The target was the IrrE N-terminal-like domain-containing protein from Peptococcus.

Target sequence: MYDAAAQQAISLARKLKNKYGDAESICIAKDIHILFTALSRGVTGLHVHTHRMHTIAIQKSLDPYLTRFILGHELGHYFMDKARNKLYIDPYISKNNYIERRADIFSAALILPEKIPEGFADYTSAQLARYYGVPTWTVDLIYKSYFF

Starting antibody Fv, with heavy (HC) and light (LC) chains each numbered sequentially: VH: QVQLQQSDAELVKPGASVKISCKASGYNFIGRSMHWVKQKPEQGLEWIGYIAPRSGTTKYNEKFKGKATLTADKSSSTAYMQLNSLTSEDSAVYFCKMGLIGYWGQGTTLTVSS VL: DIVMTQSQKFMSTSLGNRVSVTCKASQNIDDDLAWFQQKPGQSPKTLIYSAGNRFSGVPDRFTGSGSGTDFTLTINNVQSEDLAEYFCQQYDSTVLTFGGGTKLEIK

Here is the predicted structure of the unmutated complex.
């Protein structure tokens, strides 16, 4: 059940990347406004749907790699947790944890290349995660057949 | 209110270059792409490309690669389109446009005449 | 590139009538379609996005319908200010393309 939802998020992210490009390009293609502004303490990003428009607000002055990951995370919510995509949520899994993990997997799949590049053959998942700016557990999950 | 103010009409000779400006106000300039569209008299609209002012990322219609160059100045909230090696086929009205479905500039008429 | 076809270049109608402008895509574009209105001597203005959603300030007599490849802009109770050219645009592809336009004349 968890593995199926993760694979659906990975597959959707790769389909969108193939069609539109990186996260910023997807926002442009879907007319999603990106707003860089001061947010409440501890908040790095959020998705707002007001006035029939979609806006992703991101905490200003963040590191570019973190900004990229947060943008992809909010796009995950847009595609998987909004009216356009009605993904089934397993009732035996915590909704909030499941939804947030799924958005992280989506973002990592947008950022990570589909196959590990030849030059990274000796890298650990932690080293790959640091290089691409994604959480290590997402690297482990997305490249599961390579590492496990 | 959202306003896109474009530079004045241009009359130029073949072979010259021109730079059309589009000054934005009333919205978050760096948070939206700026698109450029060509309209020839009595003809339809043709998409030229966009620029994302935050990153400087551009995408062009293949037909306009080498013809058009898109830039943006974040500090003045102004987008620019340069057209090179002008010919009579470049005579048209050129529009800037905020995003895919946003507001349009008033248009800049370019006439290329010998 | 995705070709957008508006088969009728000209349409003529009377005040108060209903008119429908059609647009056909060369491939499936889901609902990624917009309609624009351009009055003589003016810039285009957005009427419809996502095939059926009215843009801000657009009267409810303008409706959009369709999905996939066949799309329709319907103007109910045509008014004199509706004298304009109407264009469709797809944004399913990263290369945006427009229909050739339909000029509406009002008798």
């Amino acid at each position: 059940m968890y593995d199926a939802a993760a694979q659906q998020a990975i597959s959707l992210a790769r389909k969108l990347k193939n069609k539109y490009g990186d996260a910023e390009s997807i926002c442009i293609a879907k007319d999603i406004h990106i707003l860089f502004t001061a947010l409440s303490r501890g908040v790095t990003g959020l998705h707002v749907h007001t006035h029939r428009m979609h806006t992703i607000a991101i905490q200003k002055s963040l590191d570019p790699y973190l900004t990229r990951f947060i943008l992809g995370h909010e796009l995950g919510h847009y595609f998987m947790d909004k009216a356009r995509n009605k993904l089934y949520i397993d009732p035996y899994i915590s909704k909030n944890n499941y939804i947030e993990r799924r958005a992280d997997i989506f973002s990592a799949a947008l950022i990570l290349p589909e196959k590990i590049p030849e030059g990274f053959a000796d890298y650990t998942s932690a080293q790959l995660a640091r290089y691409y700016g994604v959480p290590t557990w997402t690297v482990d999950l997305i490249y599961k057949s390579y590492f496990f | 209110q959202v306003q896109l103010q474009q530079s004045d009409a241009e009359l130029v000779k073949p072979g010259a270059s021109v730079k059309i400006s589009c000054k934005a106000s009333g919205y978050n300039f760096i948070g939206r792409s700026m698109h450029w569209v060509k309209q020839k008299p009595e003809q339809g609209l043709e998409w030229i490309g966009y620029i994302a002012p935050r990153s400087g990322t551009t995408k062009y219609n293949e037909k306009f690669k080498g013809k058009a160059t898109l830039t943006a100045d974040k500090s003045s909230s102004t987008a620019y389109m340069q057209l090179n090696s002008l010919t009579s086929e470049d005579s048209a009205v050129y529009f800037c446009k905020m995003g895919l479905i946003g507001y349009w500039g008033q248009g800049t008429t370019l006439t290329v005449s010998s | 590139d995705i070709v957008m076809t508006q088969s009728q270049k000209f349409m003529s109608t009377s005040l108060g009538n209903r008119v429908s402008v059609t647009c056909k895509a060369s491939q499936n574009i889901d609902d990624d379609l917009a309609w624009f209105q351009q009055k003589p001597g003016q810039s285009p203005k957005t009427l419809i996005y996502s095939a059926g959603n009215r843009f801000s300030g657009v009267p409810d007599r303008f409706t959009g319908s369709g999905s996939g490849t066949d799309f329709t802009l319907t103007i109910n109770n045509v008014q004199s200010e509706d004298l304009a050219e109407y264009f469709c645009q797809q944004y399913d592809s990263t290369v945006l393309t427009f229909g050739g336009g339909t000029k509406l004349e009002i008798k």

All structures and outcomes were predicted by computation, and none was measured experimentally.

## Trial 1: Three heavy-chain loops

HC Arg32Asn, Thr57Lys and Ile101Phe were made together. Arg32 had formed a salt bridge with target Asp31 and rested against target His33, Thr57 had grazed target Glu24, and Ile101 had leaned on target Asp31. The binder bearing these swaps was predicted to outperform the starting design and became the incumbent, the basis for further swaps.

HC Asn32 hydrogen-bonded to target His33, while Phe101 stayed against target Asp31. HC Lys57 formed salt bridges with target Asp22 and Glu24 and a hydrogen bond to Ser25. Elsewhere, HC Asn28 gained a hydrogen bond to the target Ile34 backbone, and HC Arg54 lost its salt bridge to target Glu24. Placing a positive charge beside two carboxylates plausibly helped, although no swap was tested alone.

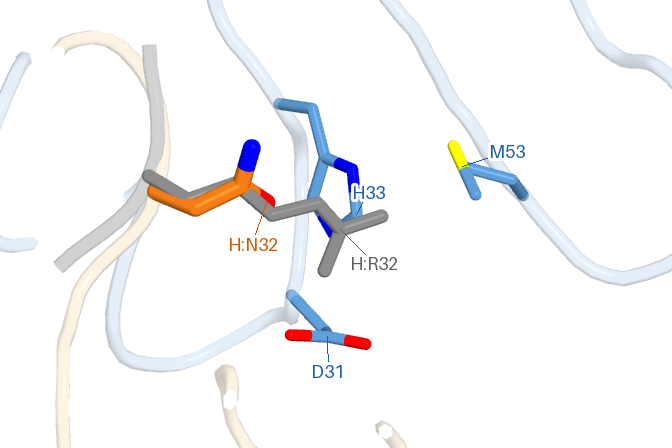
HC Arg32Asn, with the old side chain in gray, the new one in orange, and target Asp31, His33 and Met53 in blue. Only one of the repeated predictions is pictured each time, with dashes for its possible hydrogen bonds; the text counts only contacts that most of the models share.

## Trial 2: HC 28 and 100

HC Asn28Asp changed the hydrogen-bond partner of target Ile34, and HC Leu100Tyr replaced a residue that held target Asp31 through packing and a backbone hydrogen bond. Modelled with the target, the variant seemed a far weaker binder and was dropped.

No reliable pose emerged. Aspartate lacks asparagine's side-chain donor, and tyrosine may have been too bulky, so either could have been responsible.

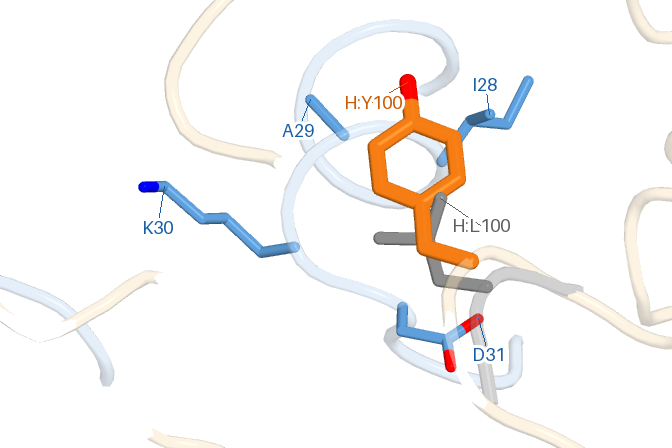
HC Leu100Tyr beside target Ile28, Ala29, Lys30 and Asp31.

## Trial 3: HC 57 and LC 51

HC Lys57Tyr removed the charge facing target Asp22 and Glu24, while LC Ala51Glu altered a residue with no consistent target contact. Following these swaps, the binder was expected to bind far less tightly, and the incumbent stayed.

Its placement was uncertain. Losing the lysine's salt bridges was a likely cause, though the added glutamate could have contributed.

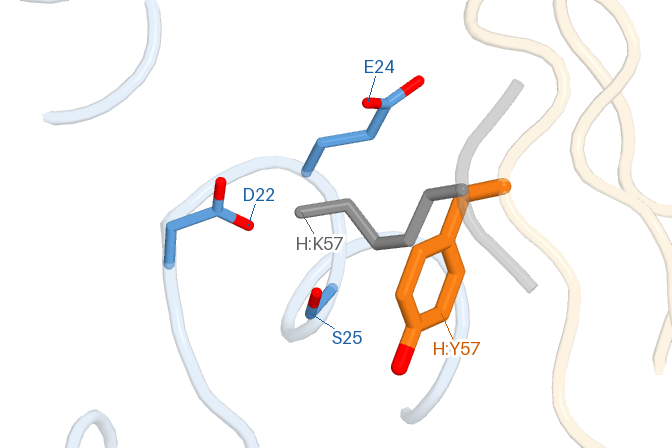
HC Lys57Tyr beside target Asp22, Glu24 and Ser25.

## Trial 4: Within CDR-H2

This trial combined HC Ala52Thr, Arg54Leu and Ser55Gly. Ala52 had skimmed target Glu24 and Ile28, Arg54 had lain against target Phe36, and Ser55 had hydrogen-bonded to target Glu24. The resulting binder was predicted to fall far short of the incumbent and was discarded.

The model gave no trustworthy contacts. Removing both a hydroxyl and a positive charge may have left the loop poorly matched to this acidic patch.

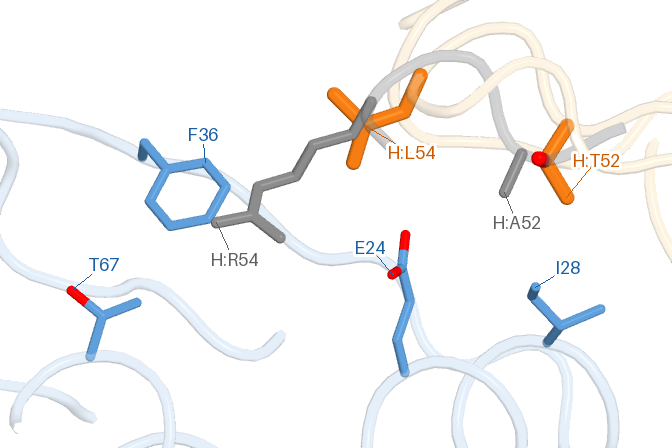
HC Arg54Leu and Ala52Thr with target Glu24, Ile28, Phe36 and Thr67.

## Trial 5: HC 57 and LC 55

HC Lys57His changed the partner of target Asp22 and Glu24, and LC Phe55Tyr added a hydroxyl to a ring resting on target Arg52. In the modelled complex, this variant appeared to be a weaker binder and was not kept.

Its pose was unresolved. Histidine, shorter than lysine and mostly neutral, probably served the two carboxylates less well, but the tyrosine's effect could not be separated.

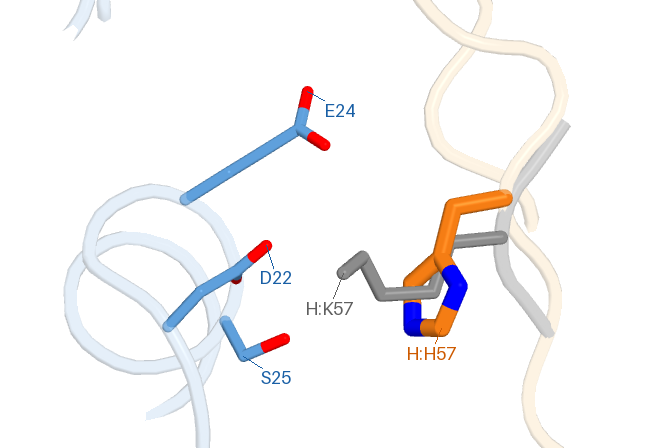
HC Lys57His near target Asp22, Glu24 and Ser25.

## Trial 6: LC 53 and 94

LC Asn53Thr altered a residue without a stable target contact, and LC Thr94Pro one that sat against target Tyr20. After these swaps, the binder was expected to bind more tightly, and it became the incumbent.

Pro94 still met target Tyr20, and Thr53 had no steady partner at this stage, so the contacts did not explain the gain. Proline may have stiffened the loop or suited the aromatic ring.

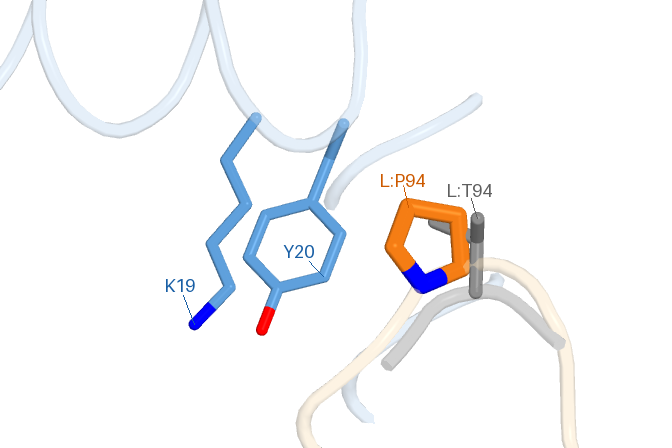
LC Thr94Pro beside target Lys19 and Tyr20.

## Trial 7: HC 54

HC Arg54Lys exchanged the basic residue lying against target Phe36 for another. The binder bearing it was predicted to perform like the incumbent, so arginine was retained.

Lys54 also lay against target Phe36, and HC Tyr103 gained a hydrogen bond to target Arg52. Either long, positively charged side chain apparently sufficed.

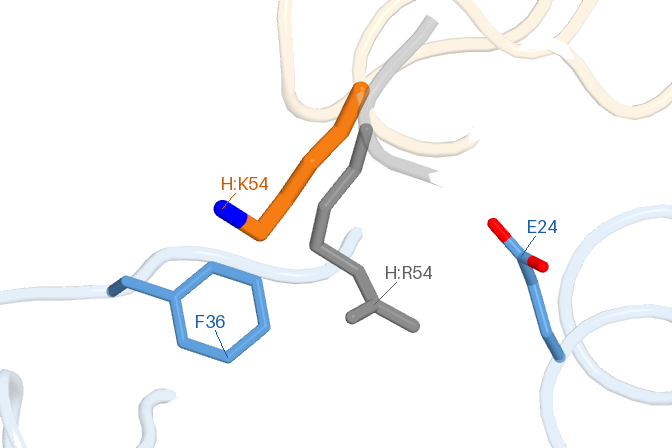
HC Arg54Lys with target Glu24 and Phe36.

## Trial 8: HC 33 and LC 91

HC Ser33Asp was paired with LC Tyr91Arg. The serine had touched target Ile28, and the tyrosine had brushed target Tyr20 and Ala29. Modelled in complex, the variant seemed a much weaker binder and was set aside.

It had no dependable pose. Either new charge may have been costly to bury near these largely nonpolar residues.

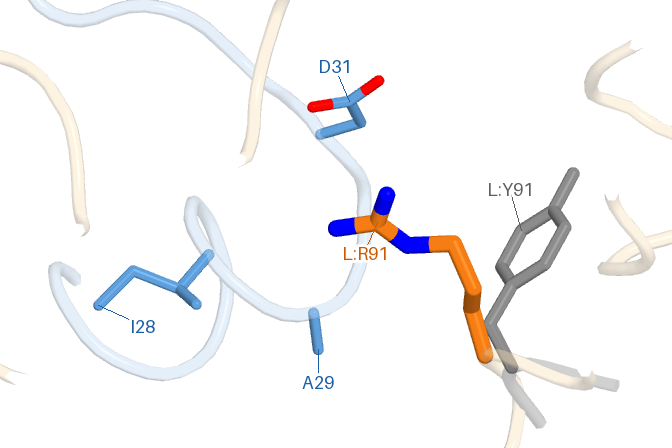
LC Tyr91Arg near target Ile28, Ala29 and Asp31.

## Trial 9: HC 57 and LC 56

HC Lys57Pro replaced a lysine that by then paired with target Asp22 and rested on Glu24. LC Ser56Thr changed a residue at the fringe of target Arg52. With both swaps, binding was expected to be far looser, and the incumbent stood.

The complex could not be modelled reliably. Proline cannot form the salt bridge and may also have distorted the loop.

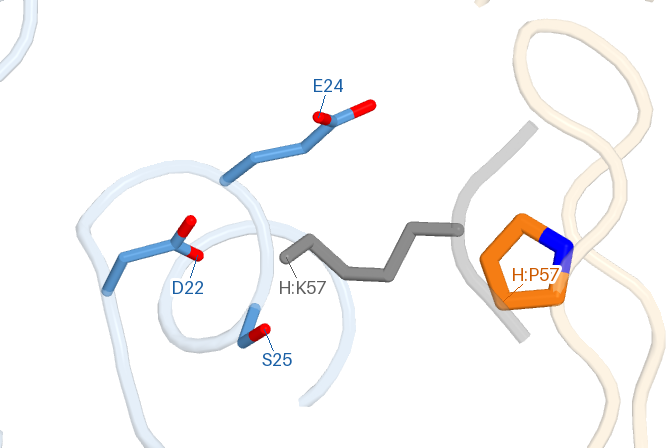
HC Lys57Pro with target Asp22, Glu24 and Ser25.

## Trial 10: HC 33 and LC 56

HC Ser33Leu enlarged the residue facing target Ile28, while LC Ser56Arg replaced one that scarcely reached target Arg52. The binder carrying both was predicted to underperform the incumbent by a wide margin and was rejected.

No convincing arrangement was found. Leucine may have crowded target Ile28, or the new arginine may have repelled target Arg52.

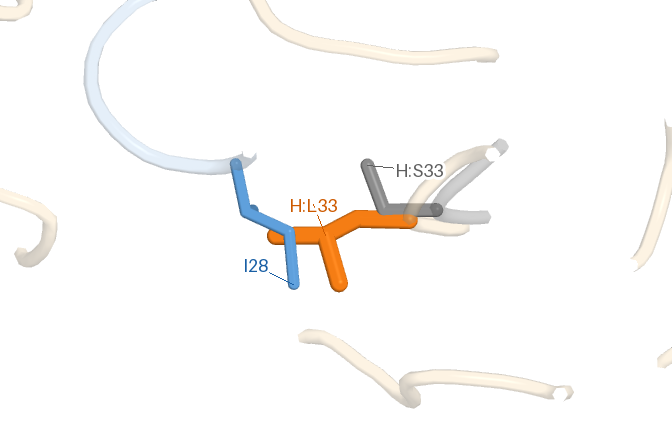
HC Ser33Leu, laid onto the earlier design's pose, beside target Ile28.

## Trial 11: HC 32, 54 and 100

HC Asn32Arg, Arg54Lys and Leu100Phe came together. Asn32 had hydrogen-bonded to target His33, Arg54 had met target Phe36, and Leu100 had nestled against target Lys30 and Asp31. The modelled variant appeared to be a far weaker binder and was not carried forward.

Its contacts were uncertain. Because Lys54 alone had been neutral, suspicion fell on the restored arginine or on the aromatic ring at HC 100, which echoed the tyrosine of trial 2.

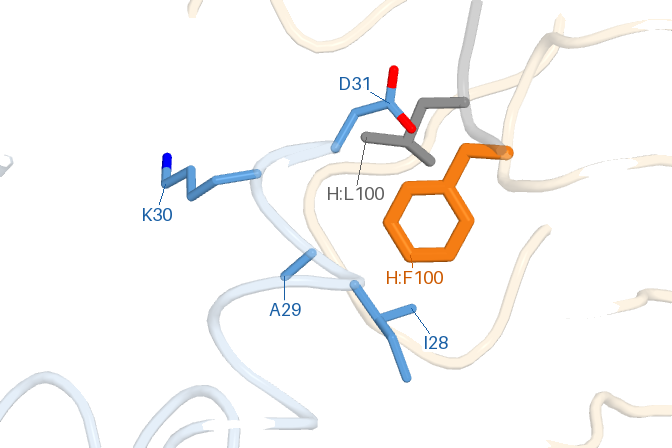
HC Leu100Phe with target Ile28, Ala29, Lys30 and Asp31.

## Trial 12: HC 31 and LC 49

HC Gly31Val accompanied the framework swap LC Tyr49Met. Gly31 had shared a backbone-to-backbone hydrogen bond with target Ile34, and Tyr49 had pressed against target Arg52 and hydrogen-bonded to its backbone. Following these swaps, tighter binding was predicted, and the variant became the incumbent.

Val31 met target Leu35, and Met49 kept the packing against target Arg52. Neither old hydrogen bond was evident in this model, and HC Asn28 lost its bond to target Ile34. Added nonpolar contact may have outweighed these losses, though neither swap could be credited alone.

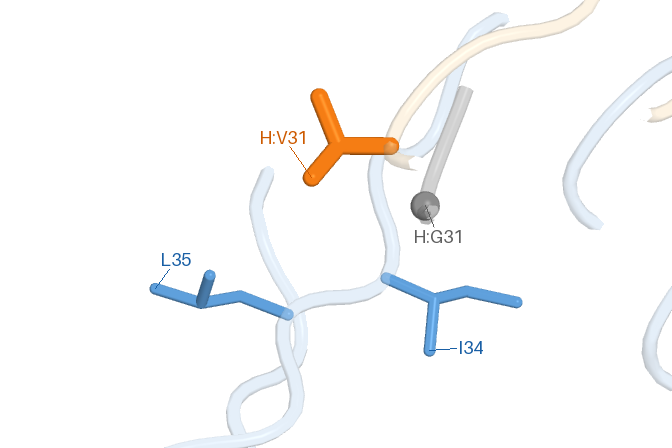
HC Gly31Val beside target Ile34 and Leu35.

## Trial 13: HC 33

HC Ser33Ala removed the hydroxyl from the residue touching target Ile28. The binder bearing this swap was predicted to outperform the incumbent and replaced it.

Ala33 kept that contact, and HC Val31 now also reached target His33. Together with the aspartate and leucine trials, this suggested a snug site suited to a small, nonpolar side chain.

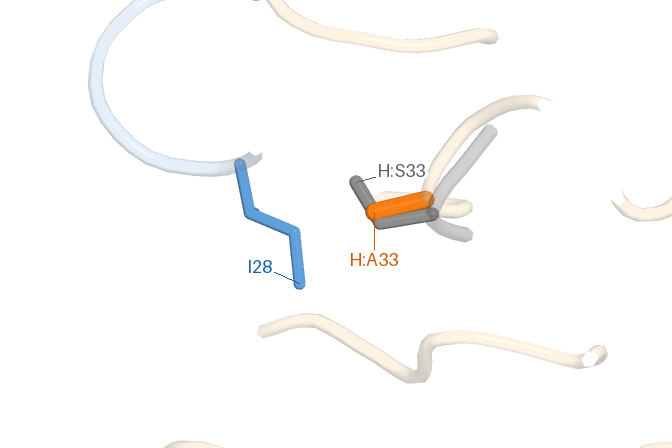
HC Ser33Ala beside target Ile28.

## Trial 14: LC 55 and 92

LC Phe55Met was combined with LC Asp92Asn. Phe55 by then only grazed target Met53, whereas Asp92 formed a salt bridge with target Lys19 and backbone hydrogen bonds to Lys19 and Tyr20. Modelled with the target, the variant seemed about as good a binder, and the incumbent remained.

Asn92 preserved the backbone bonds and replaced the salt bridge with a hydrogen bond, suggesting that the charge was dispensable. Met55 brushed target Arg52, and HC Leu100 lost its contact with target Lys30.

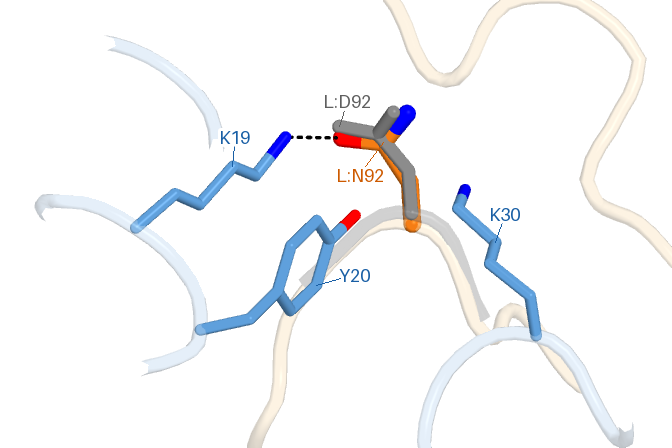
LC Asp92Asn with target Lys19, Tyr20 and Lys30.

## Trial 15: HC 30, HC 50 and LC 92

The swaps were HC Ile30Arg, HC Tyr50Thr and LC Asp92Gly. Ile30 had skimmed target Ile34, Tyr50 had packed against target Ile28, and Asp92 had engaged target Lys19 and Tyr20. After these swaps, the binder was expected to bind far less tightly and was discarded.

Arg30 found no steady partner, Thr50 hardly reached target Ile28, and Gly92 kept only the backbone bonds. HC Ala52 gained contact with target Ile28, but two contacts present in the incumbent disappeared: the backbone bond from HC Val31 to target Ile34, and LC Thr53 against target Arg52. Several losses probably added up.

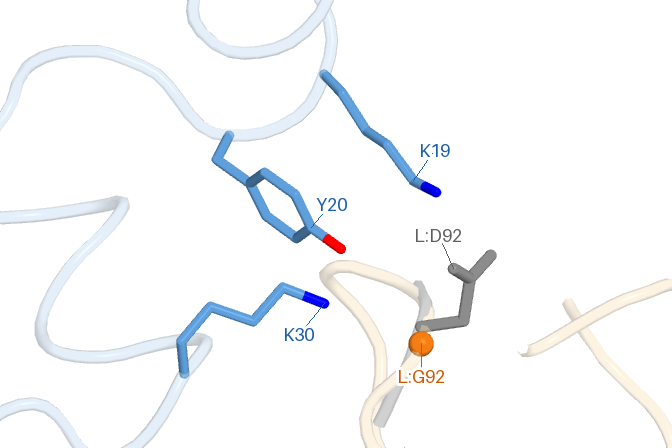
LC Asp92Gly near target Lys19, Tyr20 and Lys30.

## What the predictions favored

The best design was that of trial 13. It carried HC Gly31Val, Arg32Asn, Ser33Ala, Thr57Lys and Ile101Phe, with LC Tyr49Met, Asn53Thr and Thr94Pro. It was predicted to be far better than the start, with moderate confidence in its interface.

Final sequences: VH: QVQLQQSDAELVKPGASVKISCKASGYNFIVNAMHWVKQKPEQGLEWIGYIAPRSGKTKYNEKFKGKATLTADKSSSTAYMQLNSLTSEDSAVYFCKMGLFGYWGQGTTLTVSS VL: DIVMTQSQKFMSTSLGNRVSVTCKASQNIDDDLAWFQQKPGQSPKTLIMSAGTRFSGVPDRFTGSGSGTDFTLTINNVQSEDLAEYFCQQYDSPVLTFGGGTKLEIK

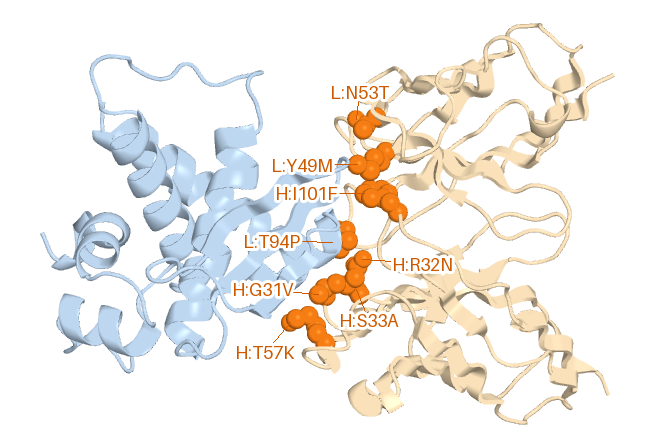
The final complex, with the target in pale blue, the binder in pale orange and side chains that differ from the start as orange spheres.

The predictions favored positive side chains at HC 54 and 57, with serine at HC 55, facing target Asp22 and Glu24. Target Ile28 was best served by a small nonpolar residue at HC 33, the only gain traced to a single swap, alongside the ring of HC Tyr50. Along the target strand from His33 to Leu35, the favored design used HC Val31 for packing and Asn32 for hydrogen bonding.

HC Leu100 and Phe101 covered target Asp31, while LC Asp32 paired with target Lys30. Target Lys19 and Tyr20 accepted aspartate or asparagine at LC 92, with proline at LC 94, and LC Met49 and Thr53 rested against target Arg52.

The evidence on what to avoid came from combined swaps and was therefore less certain. The predictions disfavored replacing HC Lys57, adding bulk or negative charge at HC 33, placing an aromatic ring at HC 100, stripping the polar groups from HC 54 and 55, and shrinking HC Tyr50 together with LC Asp92.